# Fitting a helical minibinder to a DUF2384 protein

The binding site on this DUF2384 domain-containing protein from Desulfovibrionales poses a problem of mixed chemistry. Its strands and loops place greasy side chains among charged ones, so a binder has to cover the former without stripping water from the latter and leaving them unpaired.

The target sequence: MENVTAELEAFVSGWDSCDAKAAFLLFRQTLETVNGVNLDFKARPGITYSLRGAHPAQQGRDLFALIDVIDDDPEQRWLSVCFYDDLVSDEQELGDWVPGGLMGEDARCFNVDEADEELVAYVVERIREAGAGAAK

The starting minibinder, 86 residues long: NENEPNFSEEEGDLMPFIKAVLKRKAKKVENFDEDDEEAARKILEEVMEILIEAGMADVLTEKFIKEMLKIALDIMLEVKEERKNQ

Predicted starting complex, target first:
Amino acid sequence: MENVTAELEAFVSGWDSCDAKAAFLLFRQTLETVNGVNLDFKARPGITYSLRGAHPAQQGRDLFALIDVIDDDPEQRWLSVCFYDDLVSDEQELGDWVPGGLMGEDARCFNVDEADEELVAYVVERIREAGAGAAK
Amino acid sequence: NENEPNFSEEEGDLMPFIKAVLKRKAKKVENFDEDDEEAARKILEEVMEILIEAGMADVLTEKFIKEMLKIALDIMLEVKEERKNQ
Repeated sequence: MENVTAELEAFVSGWDSCDAKAAFLLFRQTLETVNGVNLDFKARPGITYSLRGAHPAQQGRDLFALIDVIDDDPEQRWLSVCFYDDLVSDEQELGDWVPGGLMGEDARCFNVDEADEELVAYVVERIREAGAGAAK
Repeated sequence: NENEPNFSEEEGDLMPFIKAVLKRKAKKVENFDEDDEEAARKILEEVMEILIEAGMADVLTEKFIKEMLKIALDIMLEVKEERKNQ
């Protein structure tokens, strides 16, 4: 909790309630359950509001999860949640492979663009999986 | 400025945004041009305008644009294939 910025709190309080916001808050809460996690927030209005989870055990990586609020239309925001491809097992193939797309390494990214309770739960488990892998 | 942005260094988390938006735009293409490269270029230009309007024109180096175009073409081909299977 102490590693969030005033910018994250301002963003959340200024964002009207919707399914994307509910999913974002659940993903933030899930990140916060990862023992030892450090949160970072980067605001790029018109592009993304990025919440990042990192773990001090990681070597050469500054994050294990990237939760992007896609802000190309602020009235119709949606989410892209990314991990390094080697930190998660995407058995249902619900994500997209993004070669070299996360800090120069391969990423696995999930589009959460509407209220899909199964997809949201699946991504919650991927966040937990990535956090556990980062902590090793 | 010794840290010109590219997707592997300072703006190394921007490519997931680009792919996500390109995929959404590709899914909205209704009049498929038989030339997949031209269609990919059109949706890429839309994403480039988003970046420029957000004040991020300096990330649009020749190298970065080439990678975006490769991704845009791959996405157009994926969406075209998905439509055949629906």

Nothing here is measured at the bench; all structures and outcomes are computed predictions. Each variant is built on the best design so far, called the baseline, and compared with it.

## M56→E

The binder's M56 sits in a loop and rests against target I47. Benchmarked against the baseline, the M56→E variant ranks about equally for predicted binding.

The glutamate still reaches I47 and adds a salt bridge to target R44. Exposed ion pairs often barely repay the cost of shedding water, which may explain the draw. Methionine stays.

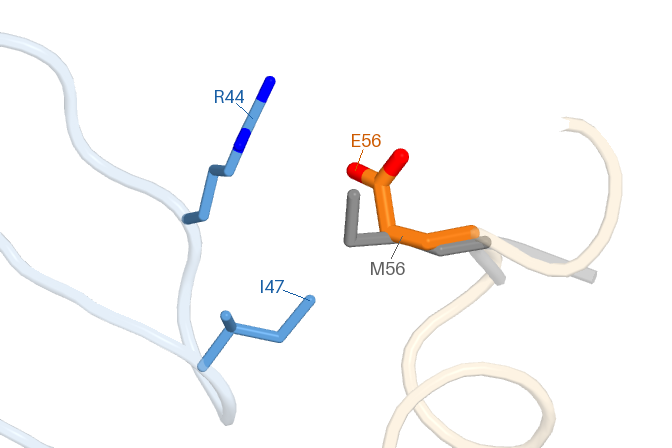
M56→E beside target R44 and I47, with the old side chain in gray, the new one in orange and target residues in blue. Each close-up shows one of several predicted models, with close polar atoms joined by dashes; only those that persist from model to model count as bonds in the text.

## K19→Y

On the binder's first helix, K19 touches target V98 and hydrogen bonds to the backbone of target W97. If K19→Y is engineered into this binder, the target is predicted to find it a tighter partner.

Tyrosine gives up that bond and lies against target D96 and V98. Elsewhere, binder R24 gains a salt bridge to target D113, while binder G12 loses a backbone hydrogen bond to target M103. A broad ring probably covers this strand better than a flexible lysine does. Y19 joins the baseline.

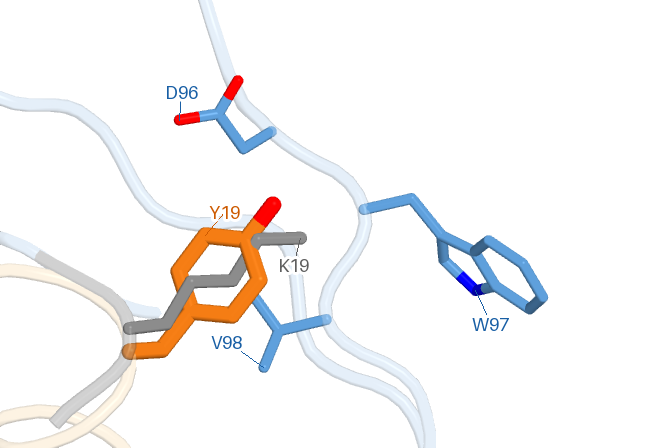
K19→Y with target D96, W97 and V98.

## M15→T

One turn earlier, binder M15 leans on G101 in a target loop. Taken on its own, M15→T appears to disfavor binding in the model.

Threonine keeps that contact, so the cause is not evident at the interface. Its branching near the backbone may suit the helix less well than methionine's straight chain. The baseline keeps M15.

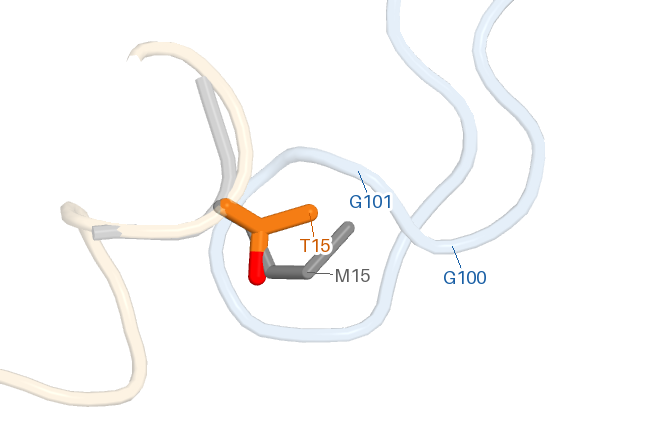
M15→T near target G100 and G101.

## F17→Y

F17, on the binder's first helix, nestles among target I47, T48 and I70. The computed outcome of F17→Y is a complex of about the same stability.

The ring retains those neighbors, and its new hydroxyl hydrogen bonds to target D72. That bond may simply replace ones both groups would make with water. F17 remains.

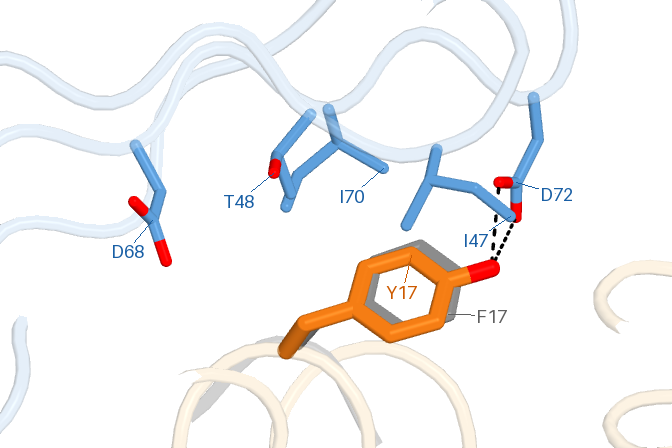
F17→Y among target I47, T48, D68, I70 and D72.

## A54→L

The binder's second helix meets target I47 through A54. With A54→L, the binder is expected to bind less tightly.

Leucine touches target G46 as well as I47, but binder E9 now lies near the like charge of target D62. The extra bulk could be nudging the binder into a less comfortable position. Alanine is kept.

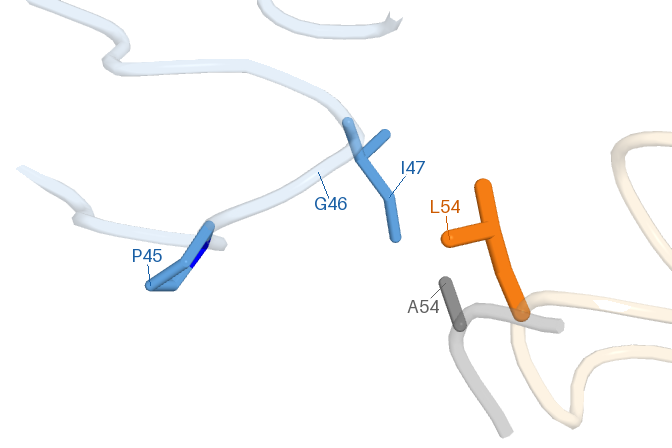
A54→L next to target P45, G46 and I47.

## A20→N + V21→L

In the first helix, binder A20 sits against target W78, while binder V21 only grazes target I70, D72 and W78. Put simply, A20→N + V21→L is predicted to make this binder stick far less tightly.

N20 keeps the W78 contact and hydrogen bonds to target S80, and L21 reaches D72. However, binder P16 and M56 lose their contacts with target L66 and I47, respectively. Crowding or a partly buried amide could be responsible, though this pair alone cannot separate the replacements. Neither is kept.

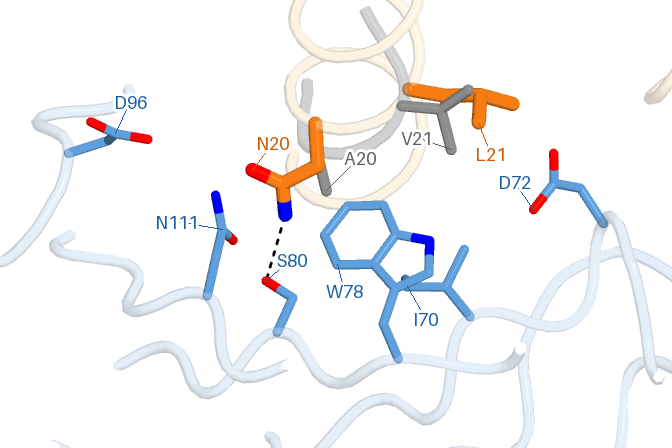
A20→N + V21→L with target I70, D72, W78 and S80.

## G12→L

Binder G12, early in the first helix, makes only glancing contact with target G101 and M103. Set against the baseline, the G12→L variant ranks higher for predicted binding.

Leucine now rests on M103, pairing one greasy side chain with another. It also favors a helix much more than glycine does, so both burial and a steadier backbone may contribute. L12 is carried forward.

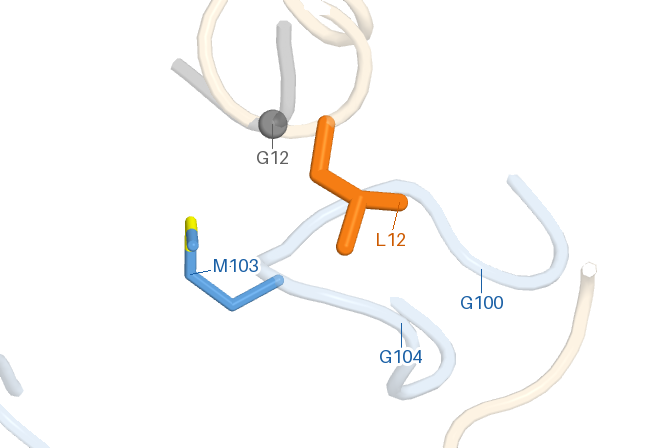
G12→L beside target G100, M103 and G104.

## L51→F

From the second helix, binder L51 just brushes target I47. If L51→F is built in, the target is expected to find the binder an essentially unchanged partner.

The ring makes fuller contact with I47, and binder M15 picks up target P99. These additions apparently offer too little to matter in this setting, and the baseline is unaltered.

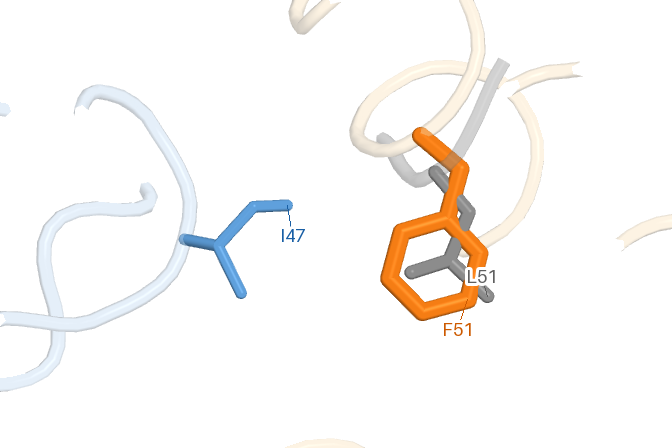
L51→F with target I47.

## V21→L

In the current baseline, V21 of the binder's first helix touches target W78. By itself, V21→L appears neutral for predicted binding.

Leucine trades W78 for target D72, seemingly an even exchange. This points to asparagine at binder position 20 as the likelier cause of the earlier pair's large loss, although the baseline has since changed. V21 stays.

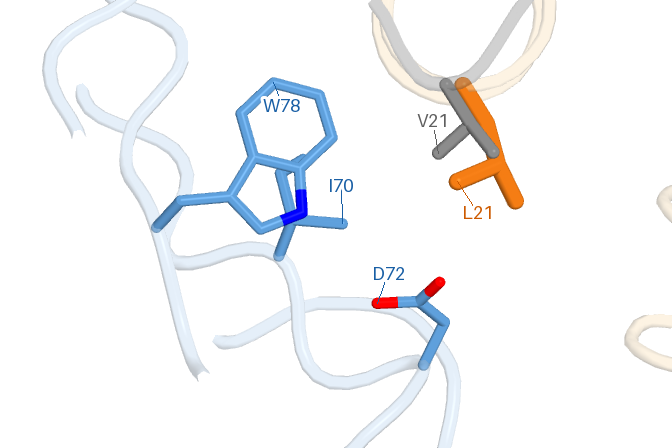
V21→L near target I70, D72 and W78.

## R24→H + L51→K

Binder R24, in the first helix, lies against target W78 and forms a salt bridge with target D113; binder L51 skims target I47. The modelled outcome of R24→H + L51→K is a less stable complex.

Histidine keeps both neighbors but replaces the salt bridge with a hydrogen bond, while K51 still hardly reaches I47. Losing the charge pair is a plausible cause, but lysine could also unsettle the binder's second helix. Both are dropped.

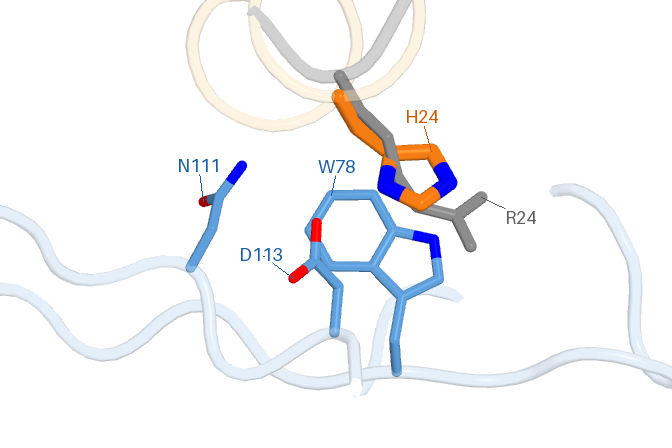
R24→H with target W78, N111 and D113.

## K23→I

K23, on the binder's first helix, forms a salt bridge with target D96. With K23→I, the binder is expected to bind about as tightly.

Isoleucine touches D96 without pairing its charge. Meanwhile, binder Y19 exchanges its D96 contact for target G101 and a hydrogen bond to the backbone of target P99, and binder E78 no longer sits near D96's like charge. These shifts may offset the lost bridge. K23 is retained.

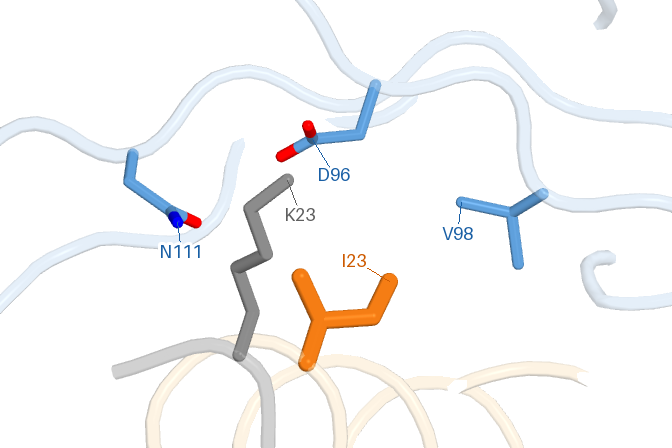
K23→I beside target D96, V98 and N111.

## E4→L + F17→N

Binder E4 lies in a loop with no lasting target contact, whereas binder F17 covers target I47, T48 and I70. In plain terms, E4→L + F17→N makes the modelled binder stick far less tightly.

L4 finds target G100. N17 hydrogen bonds to T48 but abandons both isoleucines. Uncovering that greasy patch is the likeliest explanation, though neither replacement is tested alone. The baseline takes neither.

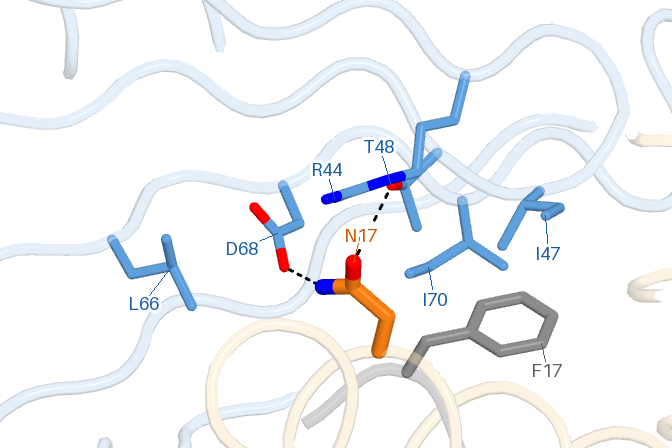
F17→N among target R44, I47, T48, L66, D68 and I70.

## A20→L

Binder A20 presents just a methyl group to target W78. Compared with the baseline, the A20→L variant ranks lower for predicted binding.

Leucine contacts target C109 instead of W78, and binder Y19 slips off target D96. The space beside the tryptophan seems too tight for a larger side chain, even a greasy one. A20 stays.

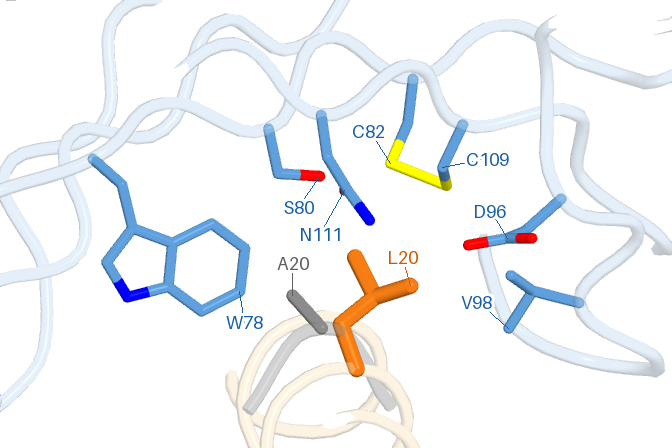
A20→L with target W78, S80, C82, D96 and C109.

## L22→Q

L22 belongs to the binder's first helix and has no consistent contact with the target. If L22→Q is introduced, the target is predicted to find the binder a tighter partner.

Glutamine does not engage the target either. Binder M56 eases away from target I47, and binder E78 from the like charge of target D96. The contacts do not clearly explain the gain, which may arise indirectly from how the helices settle. Q22 enters the baseline.

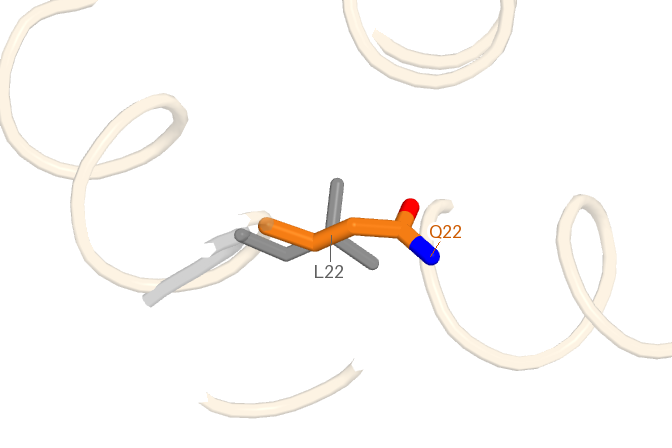
L22→Q, with no target residue close enough to be drawn.

## A20→G

Binder A20 still rests on target W78 in the new baseline. Considered alone, A20→G appears to disfavor binding in the prediction.

Glycine scarcely reaches W78, and binder Y19 loses target D96. Removing the methyl probably costs both a snug contact and some helix stability. With the larger residues also faring poorly, alanine looks well matched to this space, and it is kept.

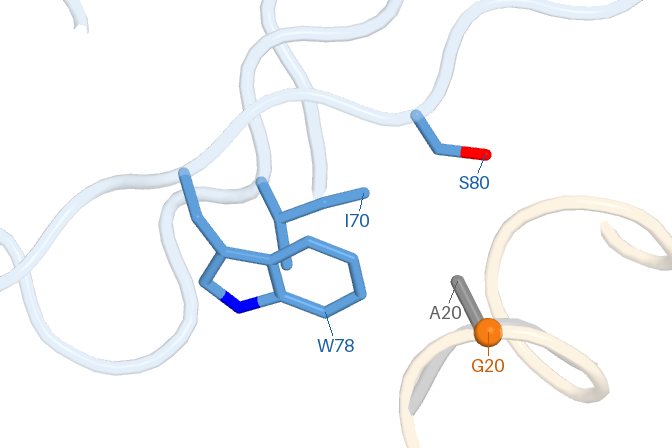
A20→G near target I70, W78 and S80.

## L51→F + M56→W

Binder L51 in the second helix and M56 in the following loop now both merely graze target I47. The computed outcome of L51→F + M56→W is a more stable complex.

F51 settles against I47, W56 lies against target R44, and binder A54 gains target G46, although binder M15 loses target G101. The rings may together cover this edge of the site more fully. L51→F alone is neutral on an earlier baseline, so the benefit may depend on context. Both replacements are carried forward.

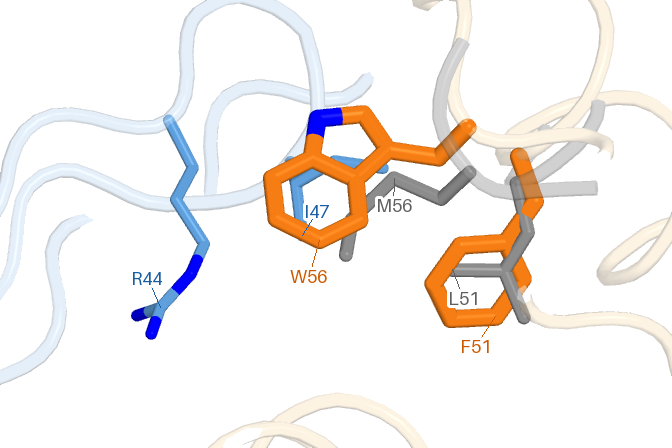
L51→F + M56→W with target R44 and I47.

## W56→A

The binder's loop residue W56 leans on target R44. With W56→A, the binder is expected to hold on about as tightly.

Alanine loses R44 and only brushes target I47, so the tryptophan contact appears dispensable. That hints at a role for F51 in the previous gain, without proving it. W56 stays in the baseline.

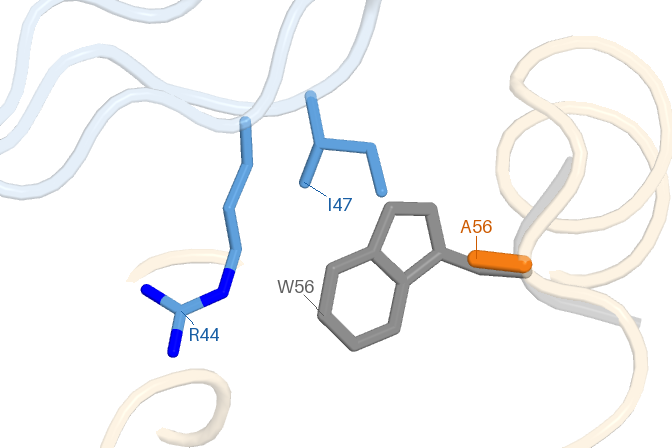
W56→A beside target R44 and I47.

## G12→L + K19→Y + L22→Q + L51→F + M56→W

These replacements make up the best design of the series, which ranks far above the start for predicted binding and has a confidently modelled interface.

Its sequence: NENEPNFSEEELDLMPFIYAVQKRKAKKVENFDEDDEEAARKILEEVMEIFIEAGWADVLTEKFIKEMLKIALDIMLEVKEERKNQ

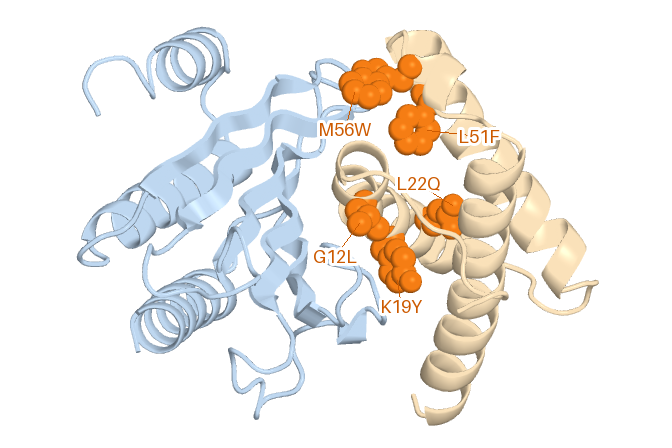
The whole final complex, with the target in pale blue, the binder in pale orange and side chains that differ from the start as orange spheres.

## What this target wants from a binder

The predictions favor an interface carried mainly by the binder's first helix. They prefer leucine at position 12 against target M103, tyrosine at 19 over target V98, and alanine at 20 beside target W78. At 17, either phenylalanine or tyrosine serves to cover target I47, T48 and I70.

Around that center, binder D13 pairs with target K42, R44 and R52, though no variant tests it. Binder R24, paired with target D113, seems worth keeping, while the salt bridge from binder K23 appears optional. Glutamine is favored at binder position 22 for unclear reasons. Phenylalanine at 51 and tryptophan at 56 help when introduced together, but 56 tolerates quite different side chains.

The predictions argue against enlarging or shrinking binder A20, placing leucine at 54 or threonine at 15, and, most likely, removing the ring at 17. An extra hydrogen bond or salt bridge is no guarantee of improvement here; the modelled gains mostly accompany well-fitted cover for the target's greasy side chains.